# Fitting a helical minibinder to a DUF1904 protein

A phenylalanine at the very end of the target chain offers its ring to the binder, beside a surface of other aromatic residues, charged side chains and exposed backbone. The target is a DUF1904 domain-containing protein from an unclassified Catenovulum, and the binder is a three-helix protein of 72 residues. All structures and binding outcomes here are computed predictions, with no measurements behind them.

Target sequence: MPHLRLYAVSEAVAETLSETLLPELAQLTQSPLEDYNIQLIQSQFYQAGQKSQGNPQVEVLWFERALHIQNKCAKAITNALLPYYENTDIQVAFTVIGHKQYYINGEHF

Starting binder: EELTENDKRLQRLNGRYTAFRLKIKLERARRNGASPEERQQIIRDFIEFANGQDPDHLEAALEAARKILAAQ

Mutations are always in the binder. Each trial is built on and compared with the parent sequence, meaning the best design so far.

## The helix 1 face and its flanks

Q: In trial 1, what does R16->Y + R21->N + I24->Y + F49->T do? On helix 1, R16 rests on target F109, R21 forms a salt bridge with target D35, and I24 meets target I104. On helix 2, F49 covers target S31 and P32.

A: Computed binding goes down sharply, and the binder cannot be placed reliably. Removing a charge pair and an aromatic contact may contribute, but no single mutation can be blamed.

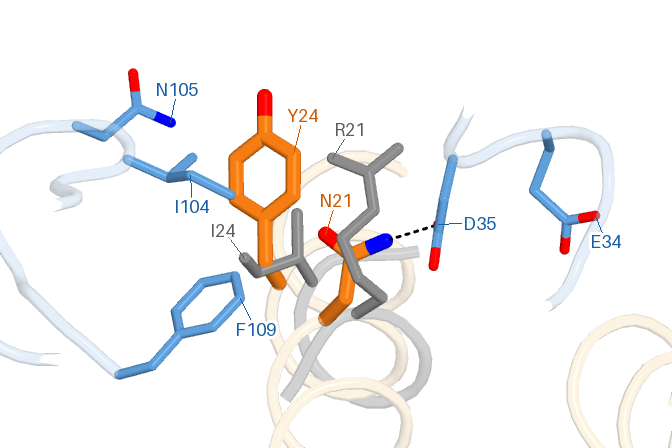
R21->N + I24->Y near target E34, D35, I104, N105 and F109, with old side chains gray, new ones orange and target residues blue. Here and below, any dashes link polar atoms that lie close in one sampled model; the text goes by what most predictions agree on, which may be fewer bonds.

Q: Trial 2 makes H57->I on helix 3, where the histidine lies against target Q30. What happens?

A: Predicted binding is improved, and I57 enters the parent sequence. It still touches target Q30, whose methylene groups may suit a nonpolar neighbor. Elsewhere, binder K23 pairs with target E107, although binder E27 also nears that acid. Binder N14 trades hydrogen bonds with target E64 and R65 for the backbone of target T29, so the benefit may be partly indirect.

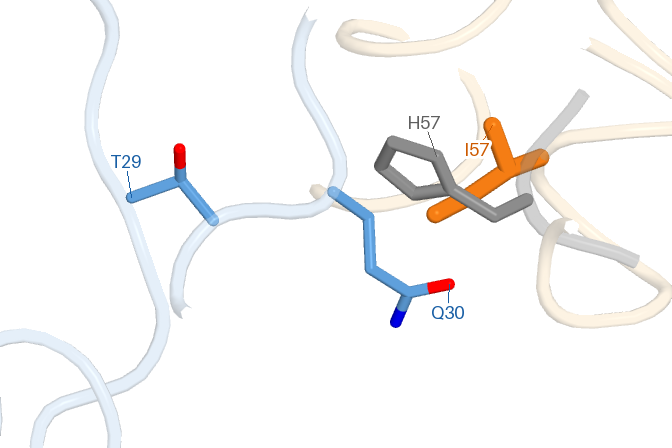
H57->I beside target T29 and Q30.

Q: How does R21->H + I24->V fare in trial 3? The arginine pairs with target D35, and the isoleucine touches target I104.

A: Computed binding goes down. H21 hydrogen-bonds to target E34 and D35, while V24 still reaches target I104. The likely cost is that a mostly neutral histidine cannot replace a salt bridge at this acidic patch.

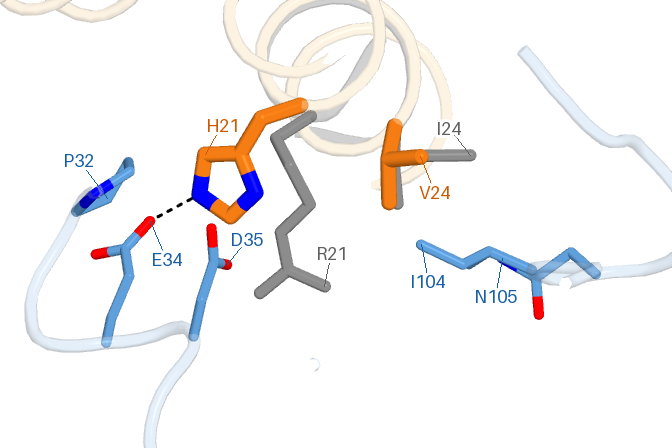
R21->H + I24->V with target P32, E34, D35, I104 and N105.

## Around the aromatic patch

Q: Trial 4 combines L10->N + Y17->I + F20->K + F49->E. Along helix 1, L10 lies on target E64 and R65; Y17 bonds to the target M1 backbone and touches target F63, Y102 and F109; and F20 meets target I104, E107, H108 and F109. F49 covers target S31 and P32. What follows?

A: Predicted binding is greatly reduced, with no dependable bound arrangement. Putting polar or charged groups where nonpolar ones packed probably makes this face harder to bury.

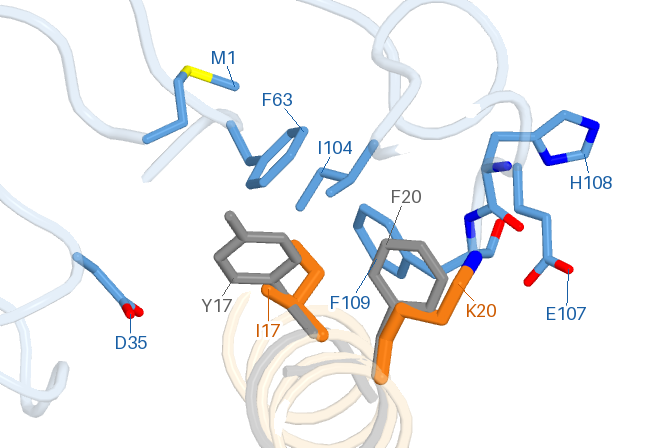
Y17->I + F20->K overlaid on the parent's pose, with target M1, D35, F63, I104, E107, H108 and F109.

Q: What comes of N14->R + Y17->E + F20->H + F49->L in trial 5? N14, on helix 1, bonds to the backbone of target T29 and Q30. Y17 and F20 share target F109, and F49 sits on target S31 and P32.

A: Predicted binding is reduced. R14 keeps the bond to target T29 but brings positive charge close to target R65, with which E17 forms a salt bridge. E17 lacks tyrosine's contacts with target M1 and Y102, and H20 retains only target F109. L49 keeps its neighbors. The new charge pair seemingly cannot repay the lost packing.

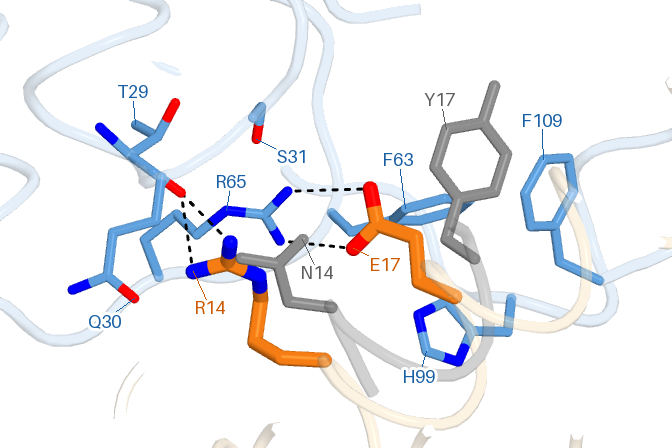
Y17->E + N14->R among target T29, Q30, S31, F63, R65, H99 and F109.

Q: Trial 6 makes D7->G + L13->M + N14->T + F20->A, all on helix 1. D7 grazes target A66, L13 rests on target H99 and F109, N14 bonds to target backbone, and F20 nestles against the target's C-terminal loop. Which way does it go?

A: Computed binding goes far down, and no trustworthy complex emerges. Alanine cannot fill a ring's space and glycine may loosen the helix, though these effects are not separated.

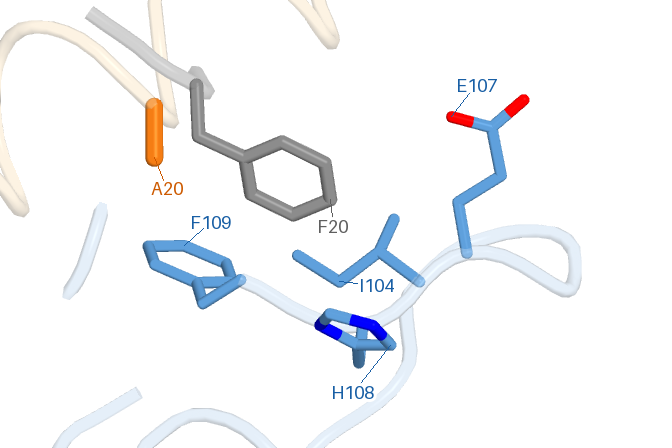
F20->A facing target I104, E107, H108 and F109.

## The rim, from target Q30 to F109

Q: What does trial 7, Q11->Y + K23->L + F49->I + D54->H, produce? On helix 1, Q11 brushes target Q30 and K23 pairs with target E107. F49 covers target S31 and P32, and loop residue D54 bonds to target Q30 through both backbone and side chain.

A: The result is a large drop in predicted binding. Y11 only skims target I69, L23 has no lasting partner, I49 loses target S31, and H54 keeps just the backbone bond. Several losses around the rim plausibly add up.

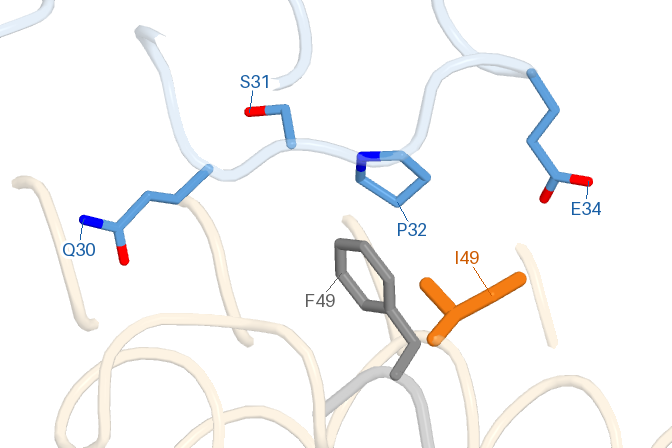
F49->I beside target Q30, S31, P32 and E34.

Q: In trial 8, R16->L replaces an arginine that leans on target F109. What is the effect?

A: Computed binding goes down. Leucine still touches that ring, while binder Y17 leaves target Y102 and engages target D35. Arginine's long, charged side chain may suit the terminal phenylalanine better, but the contacts do not establish why.

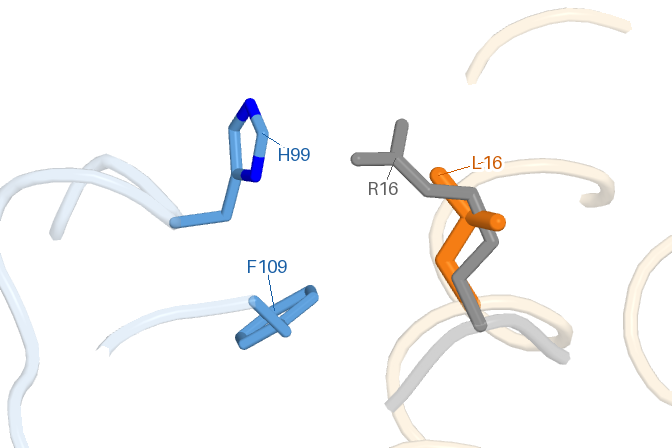
R16->L with target H99 and F109.

Q: Trial 9 pairs N14->Q + Q53->D. N14 bonds to the backbone of target T29 and Q30, and loop residue Q53 hardly reaches target Q30. How does the design respond?

A: Predicted binding is strongly reduced. Q14 keeps the backbone bonds and adds others to target S31 and R65, while D53 remains marginal. However, binder K23 loses target E107, and binder D54 loses its backbone bond to target Q30. The longer amide may shift the fit, or adjacent aspartates may disturb the loop.

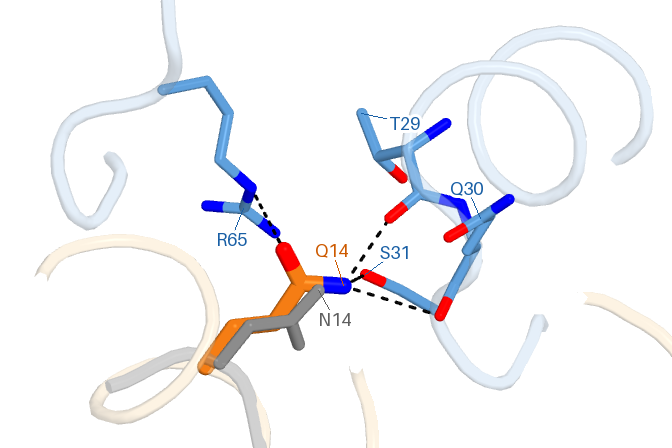
N14->Q near target T29, Q30, S31 and R65.

## Along helix 1, between target R65 and D35

Q: What happens in trial 10 with E1->H + T18->R + I24->V + I68->V? On helix 1, T18 lightly touches target P32 and I24 rests on target I104. E1 at the binder's tip and I68 on helix 3 have no stable target partner.

A: Computed binding goes up, and all four mutations join the parent sequence. R18 lies against target P32 and forms a salt bridge with target D35, while H1 bonds to target H68. V24 keeps target I104, and V68 stays out of the interface. Added positive charge at the acidic patch is a plausible, unisolated cause. The gain comes despite binder Y17 losing its bond to target M1 and binder D54 loosening from target Q30.

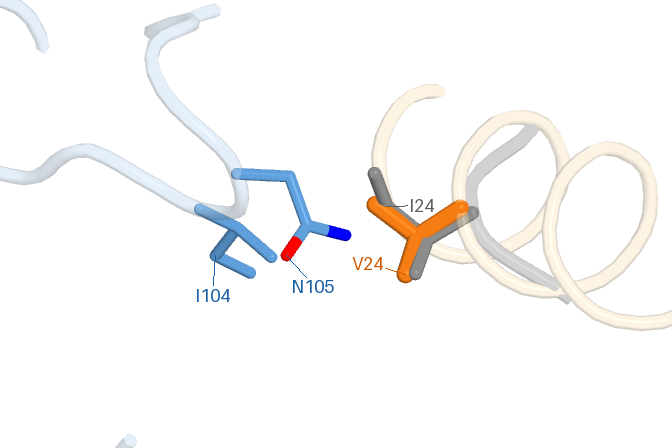
I24->V beside target I104 and N105.

Q: Trial 11 introduces L10->Y + L13->E + R18->Q + Q53->N. L10 contacts target E64 and R65, L13 target H99 and F109, and R18 target P32 and D35, while Q53 skims target Q30. What results?

A: Predicted binding falls steeply. Y10 adds a hydrogen bond to target E64, but E13 loses target F109, and Q18 swaps the salt bridge for a hydrogen bond. N53 stays peripheral. Binder R9 also parts from target E64, and binder R16 from target F109. Weaker charge pairing and a less covered ring probably outweigh the addition.

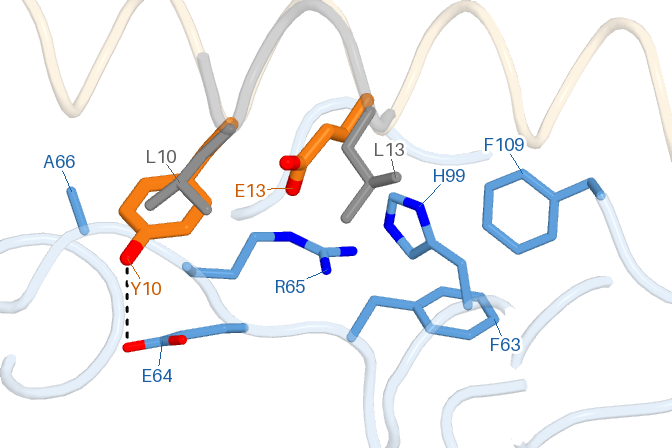
L10->Y + L13->E with target F63, E64, R65, A66, H99 and F109.

Q: In trial 12, how does N14->S fare in place of the asparagine that bonds to the backbone of target T29 and Q30?

A: Predicted binding is reduced. Serine makes no persistent contact and appears too short to span the gap. Binder R16 and R21 also lose target F109 and D35, respectively, suggesting that this position helps seat the helix.

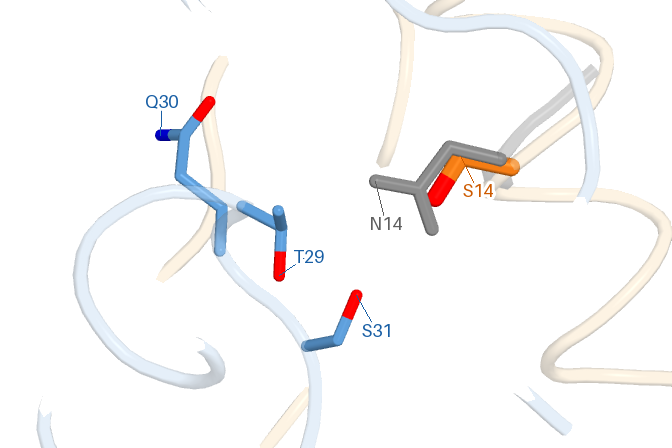
N14->S opposite target T29, Q30 and S31.

## The target's Q30 loop

Q: Trial 13 makes R31->H + F49->W. R31, late in helix 1, just reaches target N105, and F49 lies on target S31 and P32. What is the outcome?

A: Computed binding goes down by a wide margin. H31 has no regular partner, and W49 retains only target P32. Tryptophan may be too bulky here, though such modest contact changes hardly explain so large a drop.

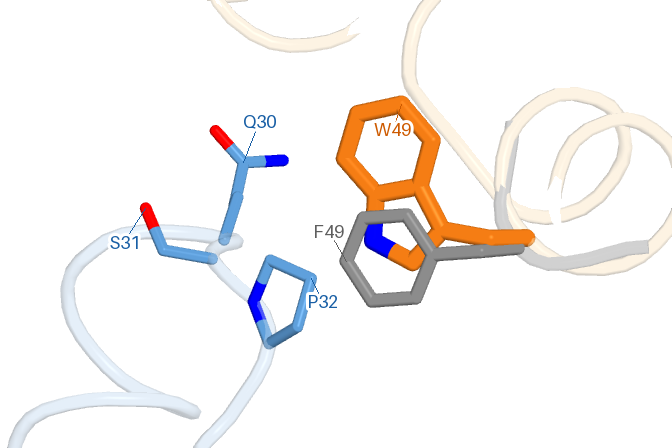
F49->W against target Q30, S31 and P32.

Q: What does A50->V + Q53->R do in trial 14? A50, on helix 2, makes no sustained target contact, and Q53 grazes target Q30.

A: Predicted binding is improved, and both mutations pass into the parent sequence. R53 now lies against target Q30, as do binder F49 and D54, and D54 regains its backbone bond, although binder N14 loses its bond to that glutamine. Arginine's reach may help enclose target Q30. V50 remains off the target but could help by steadying the binder.

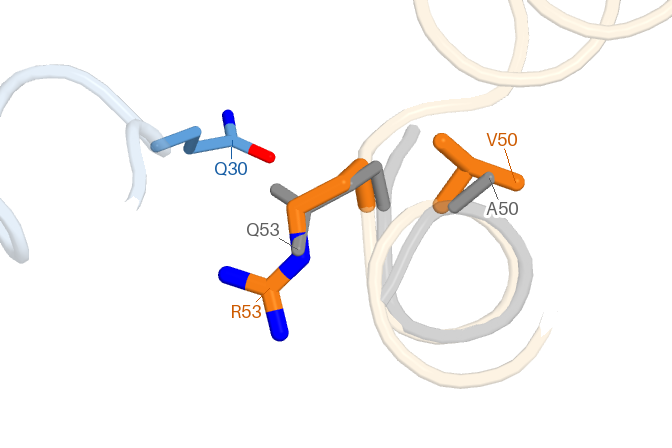
Q53->R + A50->V with target Q30.

## The center of the site

Q: Trial 15 joins N14->Q + Y17->M. In this parent sequence, N14 bonds to the target T29 backbone, and Y17 again bonds to target M1 while touching target F63, Y102 and F109. How does it compare?

A: Computed binding goes down. Q14 bonds to the backbone of target T29 and Q30, but M17 keeps only target F63 and F109, and binder L13 slips off target F109. Losing tyrosine's ring and hydroxyl is a likely cost, though glutamine may share the blame.

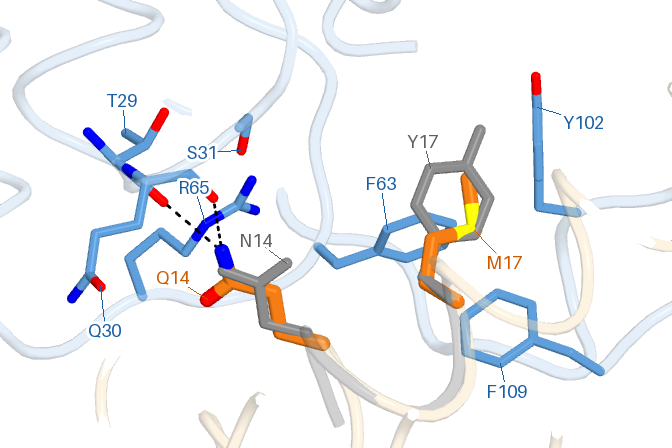
Y17->M + N14->Q among target T29, Q30, S31, F63, R65, Y102 and F109.

Q: In trial 16, R21->L replaces an arginine that, like binder R18, pairs with target D35. What follows?

A: Predicted binding is reduced. Leucine only brushes target D35 and I104. As with histidine earlier, the missing salt bridge is the probable reason, even with R18 nearby.

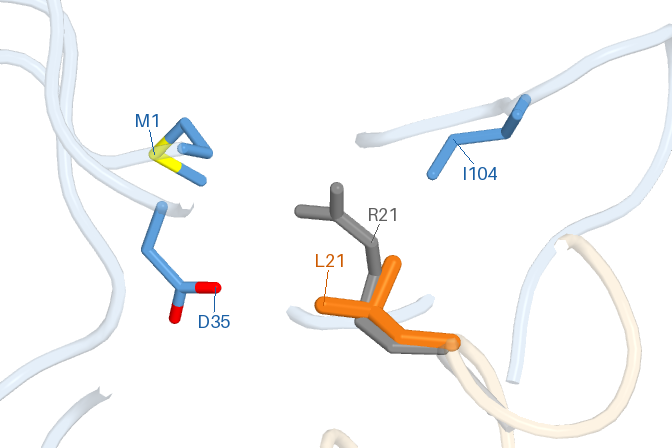
R21->L near target M1, D35 and I104.

Q: What comes of N6->K + Y17->I in trial 17? N6, early in helix 1, scarcely meets target E64, while Y17 bonds to target M1 amid target F63, Y102 and F109.

A: Computed binding goes down heavily. K6 gains a salt bridge with target E64, but I17 reaches neither target M1 nor Y102. Glutamate and methionine lose the same contacts, which points to the tyrosine's importance without isolating it.

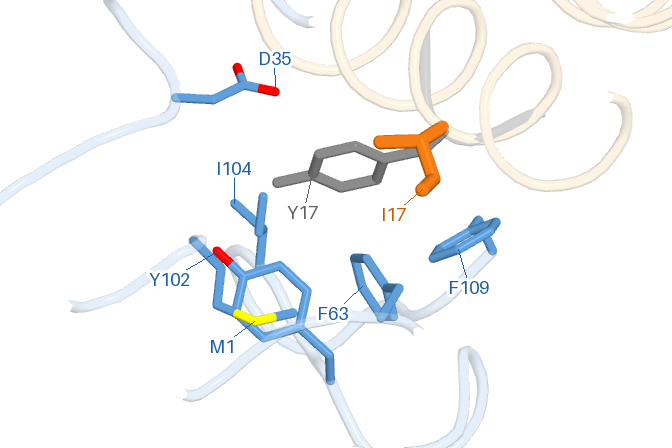
Y17->I with target M1, D35, F63, Y102, I104 and F109.

## The whole interface

The best design is that of trial 14, with predicted binding far above the start and a confidently modelled interface. It carries E1->H + T18->R + I24->V + A50->V + Q53->R + H57->I + I68->V.

Final binder: HELTENDKRLQRLNGRYRAFRLKVKLERARRNGASPEERQQIIRDFIEFVNGRDPDILEAALEAARKVLAAQ

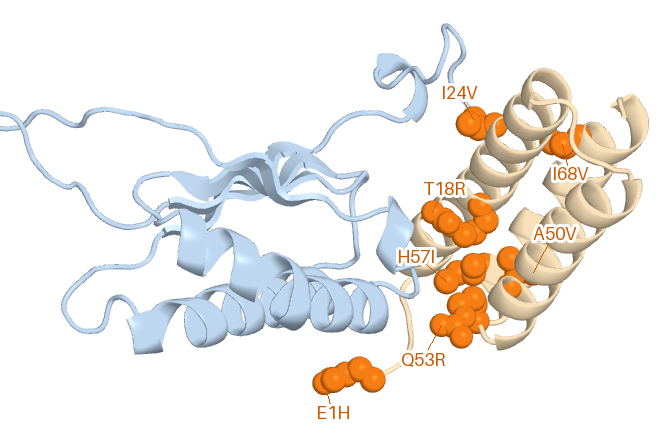
The final complex, with the target pale blue, the binder pale orange and side chains that differ from the start as orange spheres.

The predictions favor a helix that surrounds target F109 with a nonpolar L13, a long R16 and aromatic Y17 and F20, with the tyrosine also reaching the target M1 backbone. Binder L10 and a branched nonpolar residue at 24 extend this face. Positive side chains suit the surrounding acids: binder R18 and R21 meet target D35, K23 meets target E107, K25 target E34, and R9 target E64. At the target's Q30 loop, the favored arrangement has binder N14 bonding to nearby backbone while F49, R53, D54 and I57 gather around the glutamine.

Single mutations give the clearest support, favoring N14, R16, R21 and I57 over the alternatives tested alone. The other preferences rest on combined mutations or modelled contacts. The predictions argue against replacing the aromatics at binder positions 17, 20 and 49, neutralizing the arginines that face target D35, or shortening residue 14. A new hydrogen bond or salt bridge elsewhere is not expected to make up for those losses.